The target was an immunoglobulin-like domain-containing protein from Gemella.

Target sequence: MERRLERTFYFIIPENATIKVGEDLDLGKDGIIARKAGHSYLDDLIIEGEVDNTKPGTYELVYKVTIDNKEHKRKRLITVVDENV

Starting antibody Fv: VH: DVQLQESGPSLVKPSQTLSLTCSVTGDSISGKLWSWIRKFPGNRLEYMGYVYIRDRTGYNPSLKSRISITRDTSKNQYYLDLNSVTTEDTATYYCANSMLAYWGQGTLVTVSA VL: DIVLTQSPATLSVTPGNSVSLSCRASQSIDDFLHWYQQKSHESPRLLIKFATTLQSGIPSRFSGSGSGTDFTLSINSVETEDFGMYFCQQDDSYPYTFGGGTKLEIK

Predicted complex (target, then binder):
Amino acid sequence: MERRLERTFYFIIPENATIKVGEDLDLGKDGIIARKAGHSYLDDLIIEGEVDNTKPGTYELVYKVTIDNKEHKRKRLITVVDENV
Amino acid sequence: DVQLQESGPSLVKPSQTLSLTCSVTGDSISGKLWSWIRKFPGNRLEYMGYVYIRDRTGYNPSLKSRISITRDTSKNQYYLDLNSVTTEDTATYYCANSMLAYWGQGTLVTVSA
Amino acid sequence: DIVLTQSPATLSVTPGNSVSLSCRASQSIDDFLHWYQQKSHESPRLLIKFATTLQSGIPSRFSGSGSGTDFTLSINSVETEDFGMYFCQQDDSYPYTFGGGTKLEIK
């Protein structure tokens, strides 16, 4: 266990989500963990991607942090549905 | 739909600063990442950098301290300034959204004495 | 920087035939590889995102495959409107980079 804080890297983003047409997307920033060796990198977080909540479909978001000049990414899928199916 | 449009001078003299504007319509720029890309003669594309929330930026190391990307959310515009240009900076300059899905039409900037 | 090597540099094809374009990355980029088409005097057009996902509005004759370091763009039954330049682009590691392009031309 002693090695987890000094060597362990955590980058956890929100789970994939389904929203209804017109519903605002919660980017889930409060639930994001980006840590290496006990240090938080949340101030370096970038979220990329476009979700058109007026059009049904699957959209991609990419959550990124840079640690030691290396960019780390996680892809999150957002599904927009026209109605309750 | 999001539309992007570059504007600025088409001719710049060596040693001057190249300044371009990207005007965005159909979406607000304030919460998103916005990019500049250029295409040299001979079809080589170069990602130049971006501006993000709270005016955070990331620049291609190849451009170092010559580049500045800024934004004005009240005008829904963002800008490219490239200092100390040479003829090697002659290119078509594009603005683009996050993940480079939507691009402006491009503007050719020639650097010539 | 991650180098994307596209081959062939030029590909001559008779309309109606199918083609495949190659993009090879200098290190693994998972599926963070995107394909663009650019015709003369136009801006690049996104065709395929994340190696395999067809962008909305792009004809289904375009498809992408691969992951890691070896990627392929396939065009089934090339049409006359498909001639032009094709670029791959990676956004796995900064700075983001583009391949040198493949020119698709009429045979």

All structures and binding effects described here came from computation, not from laboratory measurement.

The first mutant carried heavy-chain Tyr50Val in CDR-H2 (numbering runs sequentially along each chain), and its predicted affinity was far lower than that of the starting antibody. The tyrosine had rested against target Ile46. With valine, the antibody could not be placed reliably on the target, perhaps because the short side chain no longer reached that hydrophobic residue.

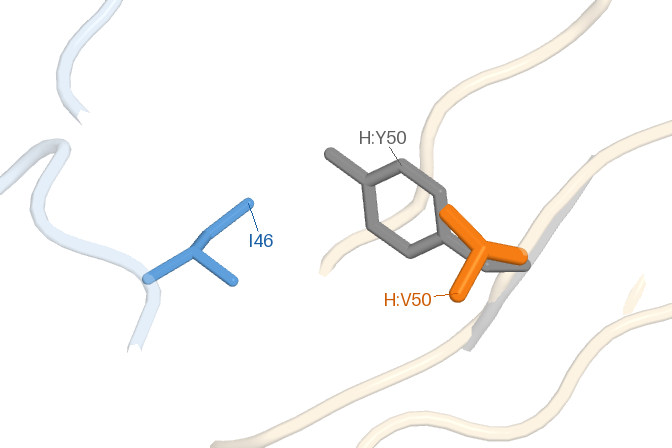
Heavy-chain Tyr50Val overlaid on the parent pose beside target Ile46, with the old side chain in gray, the new one in orange and the target in blue. Dashes in these pictures mark polar contacts in a single prediction; the text goes by what most predictions agree on, which may be fewer bonds.

Heavy-chain Tyr52Leu and Arg54Lys in CDR-H2, combined with light-chain Phe50Leu in CDR-L2, scored far below the parent sequence. Heavy-chain Tyr52 had packed against target Ile46 and hydrogen-bonded to the backbone of target Ile47, while heavy-chain Arg54 only grazed target Asp43. The light-chain phenylalanine had covered target Glu60, Val62 and Lys75. No dependable pose emerged. Losing the aromatic rings was a plausible cause, though the mutations were not separated here.

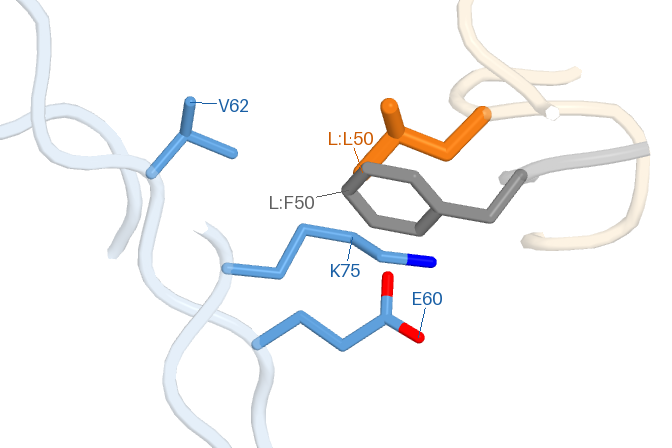
Light-chain Phe50Leu with target Glu60, Val62 and Lys75.

Next came heavy-chain Asp27Glu and Tyr52Phe with light-chain Tyr94Pro. Predicted affinity was much lower, and the binding pose was uncertain. In CDR-H1, Asp27Glu kept a negative charge at a position that had been close to target Glu50. Tyr52Phe kept the ring but removed the hydroxyl, the likely partner of the target Ile47 backbone. Light-chain Tyr94 had made little contact with target Glu71, but proline could have reshaped CDR-L3.

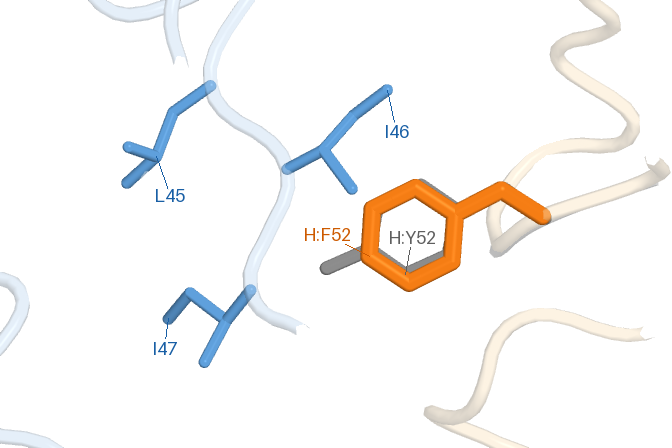
Heavy-chain Tyr52Phe overlaid on the parent pose, near target Leu45, Ile46 and Ile47.

Light-chain Asp91Asn, in CDR-L3, scored above the parent sequence and was carried forward. The aspartate had hydrogen-bonded to target Lys73 through its backbone, whereas the asparagine only brushed target Glu48 and Lys73. Around it, light-chain Tyr96 traded a hydrogen bond with target Glu71 for one with target Glu48. Target Glu50 gained contacts with heavy-chain Asn97 and Ser98, lost its salt bridge to heavy-chain Lys32 and no longer sat close to heavy-chain Asp27. The benefit may have come from this rearrangement and from removing a negative charge near target Glu48.

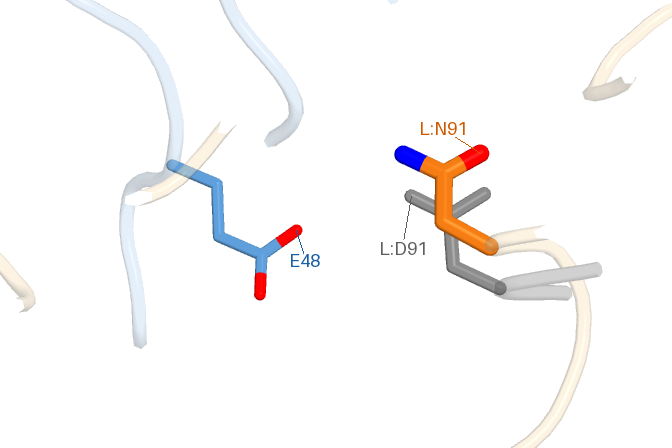
Light-chain Asp91Asn beside target Glu48.

With light-chain Tyr94His and Tyr96Arg added to the same loop, predicted affinity was higher, and this mutant became the parent sequence. The histidine, like the tyrosine before it, hardly engaged target Glu71. At light-chain position 96, hydrogen bonds to target Glu48 and Lys64 gave way to a salt bridge with that glutamate, while light-chain Asn91 picked up hydrogen bonds to both target residues. Pairing arginine with the acid probably outweighed the cost of placing it near the lysine, although a contribution from the histidine could not be excluded.

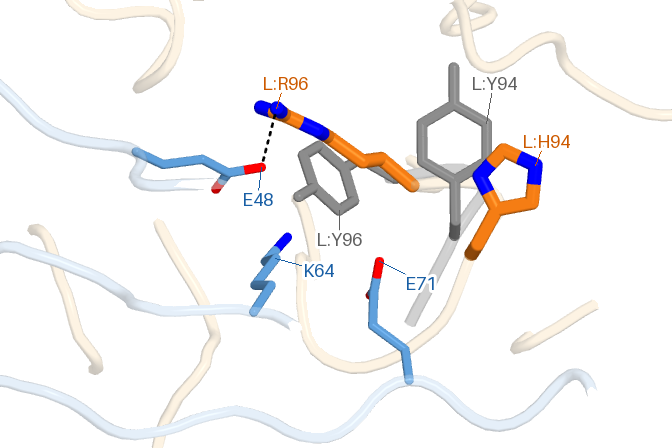
Light-chain Tyr96Arg and Tyr94His with target Glu48, Lys64 and Glu71.

Light-chain Asp92Thr, also in CDR-L3, left predicted affinity about the same and was not kept. The aspartate had packed against target Lys73, forming a salt bridge and a backbone hydrogen bond. Threonine made only glancing contact with target Glu71 and Lys73. Meanwhile, light-chain Arg96 no longer sat close to the like charge of target Lys64. Either that relief offset the loss, or the salt bridge had been worth little, as is common for ion pairs exposed to water.

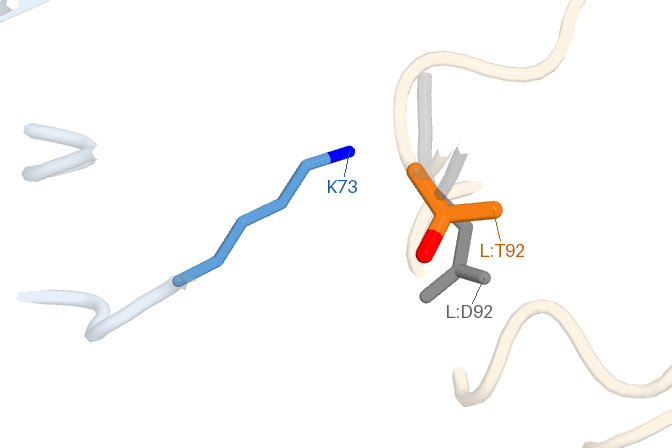
Light-chain Asp92Thr beside target Lys73.

A mutant combining heavy-chain Tyr52Arg with light-chain Asp31Leu and Ser56Ala scored far below the parent sequence. The antibody adopted a different pose, in which the arginine formed a salt bridge with target Asp24 in place of the tyrosine's contacts with target Ile46 and Ile47. In CDR-L1, leucine could not maintain the aspartate's salt bridge to target Lys75, and in CDR-L2, alanine lost a faint contact with target Lys55. The new ion pair apparently did not make up for the original arrangement.

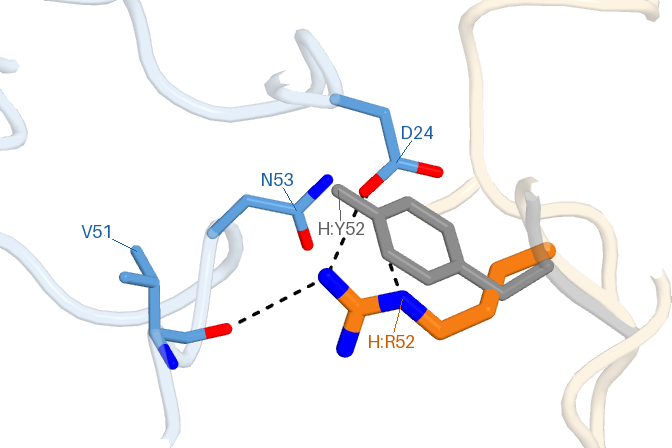
Heavy-chain Tyr52Arg in an overlay of parent and mutant, with target Asp24, Val51 and Asn53.

Light-chain Phe50His and Arg96His together gave a much lower predicted affinity. Light-chain His50 hydrogen-bonded to target Glu60 and still lay against target Lys75, but it no longer covered target Val62, and the neighboring light-chain Lys49 lost its salt bridge to target Glu60. Light-chain His96 contacted target Glu71 instead of pairing with target Glu48. New contacts appeared, including a salt bridge from light-chain Asp92 to target Lys70, but they seemed a poor exchange for the lost packing and charge pairing.

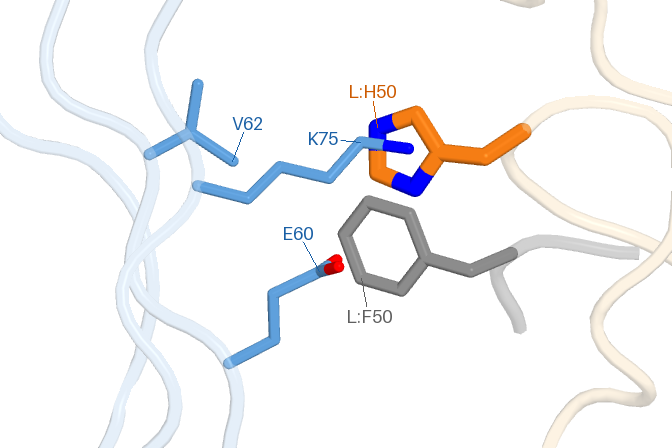
Light-chain Phe50His with target Glu60, Val62 and Lys75.

Heavy-chain Leu33Tyr, in CDR-H1, scored far below the parent sequence. Leucine had only skimmed target Ile46 and Glu48, while tyrosine packed against both and hydrogen-bonded to the glutamate. Elsewhere, heavy-chain Arg56 gained a hydrogen bond to the backbone of target Asp43, and light-chain Asn91 lost its bond to target Lys64. These contacts did not explain so large a drop.

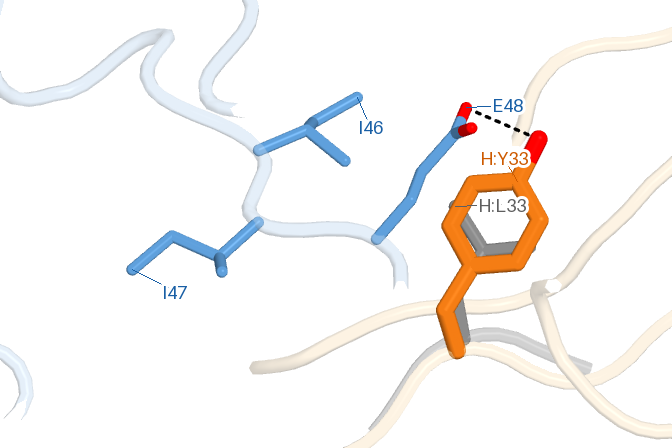
Heavy-chain Leu33Tyr near target Ile46, Ile47 and Glu48.

The next mutant brought together heavy-chain Arg56Lys and Ala101Asp and light-chain Ser93Gln. Its predicted affinity was higher, and all three mutations were carried forward. In CDR-H2, arginine had hydrogen-bonded to the backbones of target Asp44 and Leu45. Lysine kept the bond to the aspartate's backbone and added a salt bridge to its side chain. In CDR-L3, serine had scarcely reached target Glu71, whereas the longer glutamine packed against it and hydrogen-bonded to its backbone. Heavy-chain position 101, in CDR-H3, had no lasting target contact before or after. The lysine and glutamine were therefore the likelier contributors.

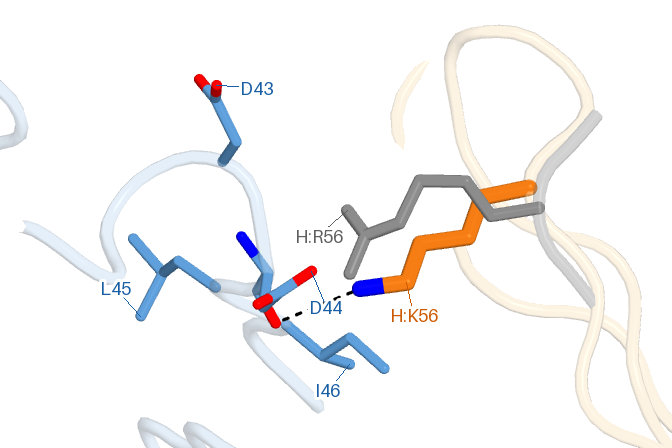
Heavy-chain Arg56Lys with target Asp43, Asp44, Leu45 and Ile46.

Heavy-chain Lys56Arg and light-chain Arg96Tyr, both returns to starting residues, scored far below the new parent sequence. The arginine again bonded to the backbones of target Asp44 and Leu45, and the tyrosine to target Glu48 and Lys64. However, the salt bridges to target Asp44 and Glu48 were gone, as was the hydrogen bond from light-chain Asn91 to that glutamate. This suggested that charge pairing mattered for at least one of these acids.

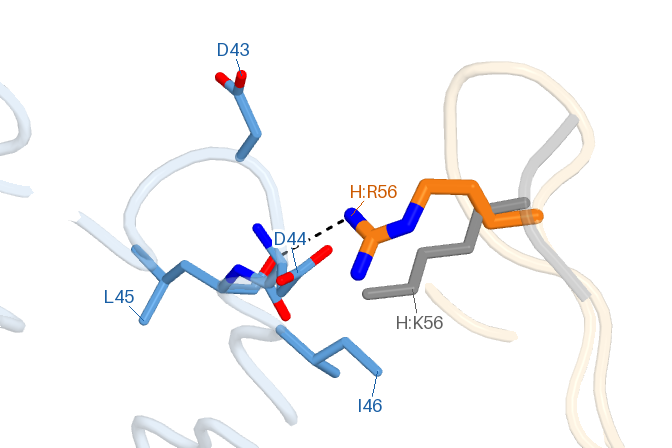
Heavy-chain Lys56Arg with target Asp43, Asp44, Leu45 and Ile46.

When light-chain Asp31Leu was paired with light-chain Thr53Ser, predicted affinity was far lower, and no reliable complex was found. The threonine, in CDR-L2, had been only marginally in contact with target Glu60, while the aspartate had formed a salt bridge with target Lys75. Putting a hydrophobic side chain beside that lysine looked like the more damaging change, though Asp31Leu was never tested alone.

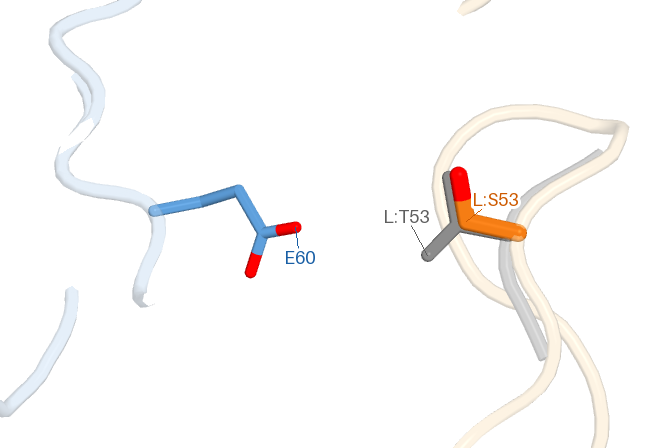
Light-chain Thr53Ser overlaid on the parent pose, beside target Glu60.

Light-chain Asn91Pro scored below the parent sequence. An asparagine amide can both donate and accept hydrogen bonds, which suited its partners, target Glu48 and Lys64. Proline's side chain can do neither, and it merely grazed target Lys73. The lost bonds, perhaps along with a stiffer loop, probably outweighed a salt bridge gained between heavy-chain Asp1 and target Lys55.

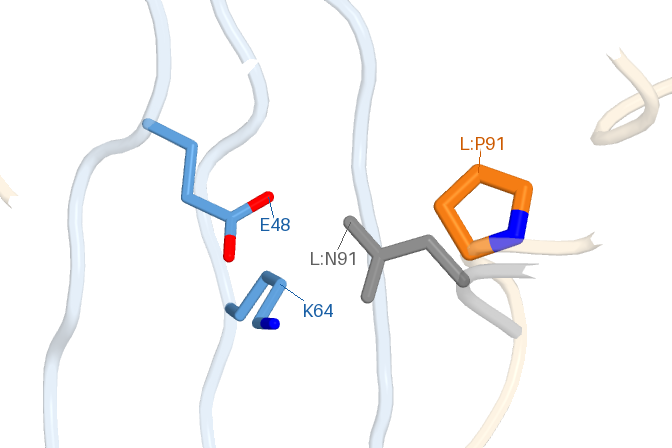
Light-chain Asn91Pro with target Glu48 and Lys64.

Heavy-chain Leu33Trp, Tyr50Leu and Ile53Trp came next, and predicted affinity was much lower. In the parent sequence, heavy-chain Leu33 and Tyr50 both lay against target Ile46, and heavy-chain Ile53 lightly touched target Lys29. The mutant had no well-defined pose. The bulky tryptophans may have crowded the interface, or the loss of the tyrosine ring may have been enough, as the earlier Tyr50Val result suggested.

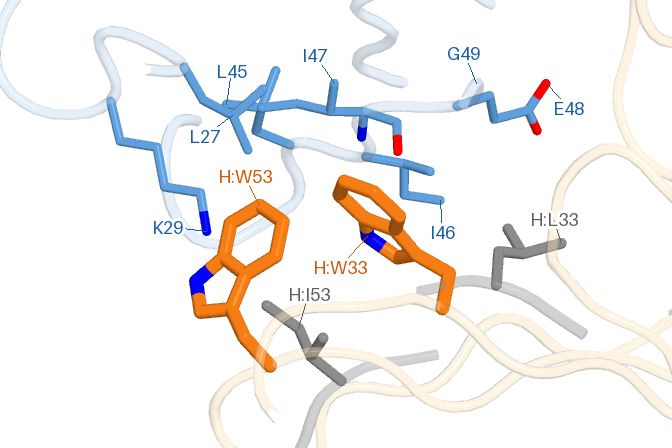
Heavy-chain Leu33Trp and Ile53Trp amid target residues including Lys29, Ile46 and Glu48.

Combining heavy-chain Ser98Ala in CDR-H3 with light-chain Phe32Leu in CDR-L1 gave a mutant that scored far below the parent sequence and could not be positioned with confidence. The serine had packed against target Glu48 and hydrogen-bonded to the backbone of target Gly49. The phenylalanine had spread across target Val62, Lys73 and Lys75. Either the missing hydroxyl or the missing ring could have been responsible.

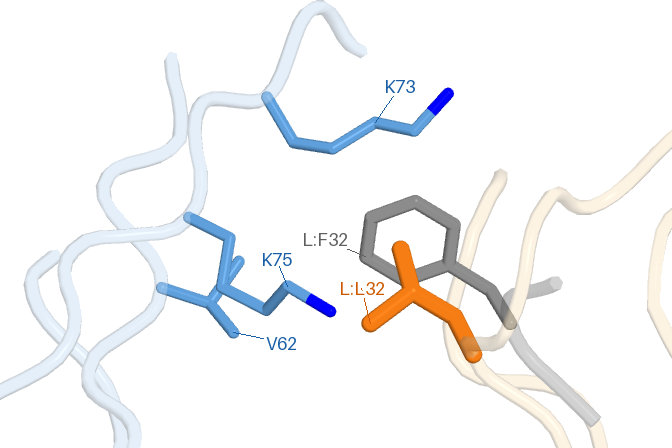
Light-chain Phe32Leu with target Val62, Lys73 and Lys75.

Light-chain Phe50Leu was then tried on its own, and predicted affinity was far lower. Leucine still reached target Glu60 and Lys75 but lost the phenylalanine's contact with target Val62. Histidine had lost the same contact earlier. Hydrophobicity alone therefore seemed insufficient here, and the broad, nonpolar phenyl ring was probably valuable because it covered the valine as well as its charged neighbors.

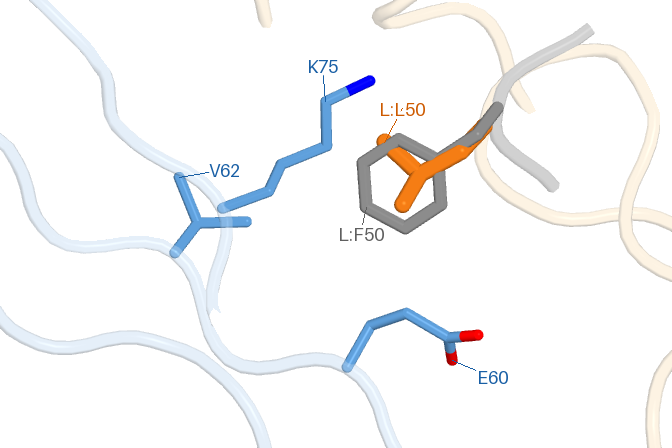
Light-chain Phe50Leu beside target Glu60, Val62 and Lys75.

Light-chain Gln93Gly scored below the parent sequence. Glycine kept only a trace of contact with target Glu71, giving up the glutamine's packing and its hydrogen bond to the target backbone. Light-chain Phe32 also slipped off target Lys75, while heavy-chain Asp1 gained a salt bridge to target Lys55. The result supported a role for the glutamine side chain, although glycine may also have loosened CDR-L3.

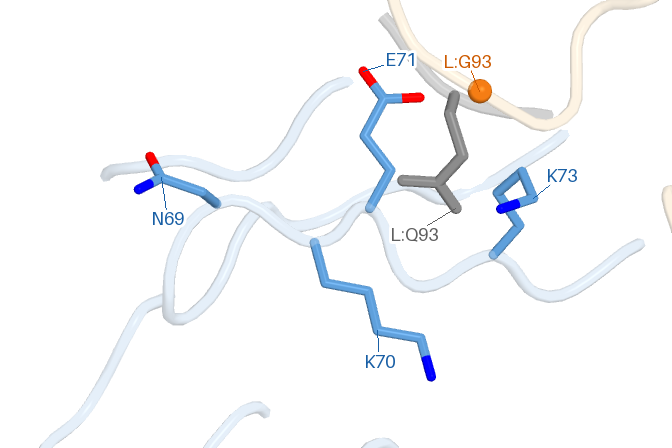
Light-chain Gln93Gly near target Asn69, Lys70, Glu71 and Lys73.

Heavy-chain Lys32Arg, in CDR-H1, scored about level with the parent sequence and was not adopted. Both long, positively charged side chains rested against target Glu50, so the local chemistry changed little. The salt bridge between heavy-chain Asp1 and target Lys55 appeared here too, with no evident benefit.

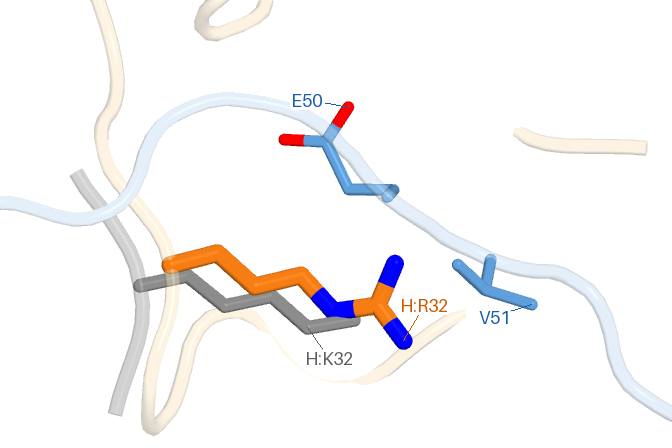
Heavy-chain Lys32Arg with target Glu50 and Val51.

The best design overall carried heavy-chain Arg56Lys and Ala101Asp together with light-chain Asp91Asn, Ser93Gln, Tyr94His and Tyr96Arg. Its predicted affinity was far higher than that of the starting antibody, and its interface was modelled with confidence.

Final sequence: VH: DVQLQESGPSLVKPSQTLSLTCSVTGDSISGKLWSWIRKFPGNRLEYMGYVYIRDKTGYNPSLKSRISITRDTSKNQYYLDLNSVTTEDTATYYCANSMLDYWGQGTLVTVSA VL: DIVLTQSPATLSVTPGNSVSLSCRASQSIDDFLHWYQQKSHESPRLLIKFATTLQSGIPSRFSGSGSGTDFTLSINSVETEDFGMYFCQQNDQHPRTFGGGTKLEIK

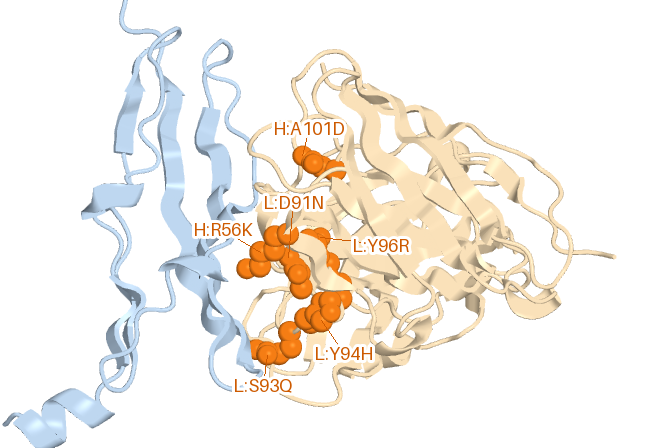
The final complex, with the target in pale blue, the antibody in pale orange and the side chains that differ from the start as orange spheres.

Against this target, the predictions favored aromatic rings over the hydrophobic residues on its strands. Heavy-chain Tyr50 and Tyr52 covered target Ile46, with the latter also bonding to the target backbone, and light-chain Phe32 and Phe50 covered target Val62 and the nearby lysines. The evidence was clearest at position 50 of each chain, where a single change to an aliphatic residue sharply lowered predicted affinity.

Around those rings, the predictions favored complementary charges: heavy-chain Lys56 for target Asp44, light-chain Arg96 for target Glu48 and light-chain Asp31 for target Lys75. Each of these was tested only alongside other mutations, as was the small hydrogen-bonding heavy-chain Ser98. Single mutations supported neutral amides in CDR-L3, with light-chain Asn91 linking target Glu48 and Lys64 and light-chain Gln93 reaching the backbone of target Glu71. Threonine was tolerated at light-chain position 92, as was arginine at heavy-chain position 32.

The changes to avoid, by these predictions, were replacing the rings over target Ile46 and Val62, putting a large aromatic at heavy-chain position 33, and using aspartate or proline at light-chain position 91 or glycine at light-chain position 93.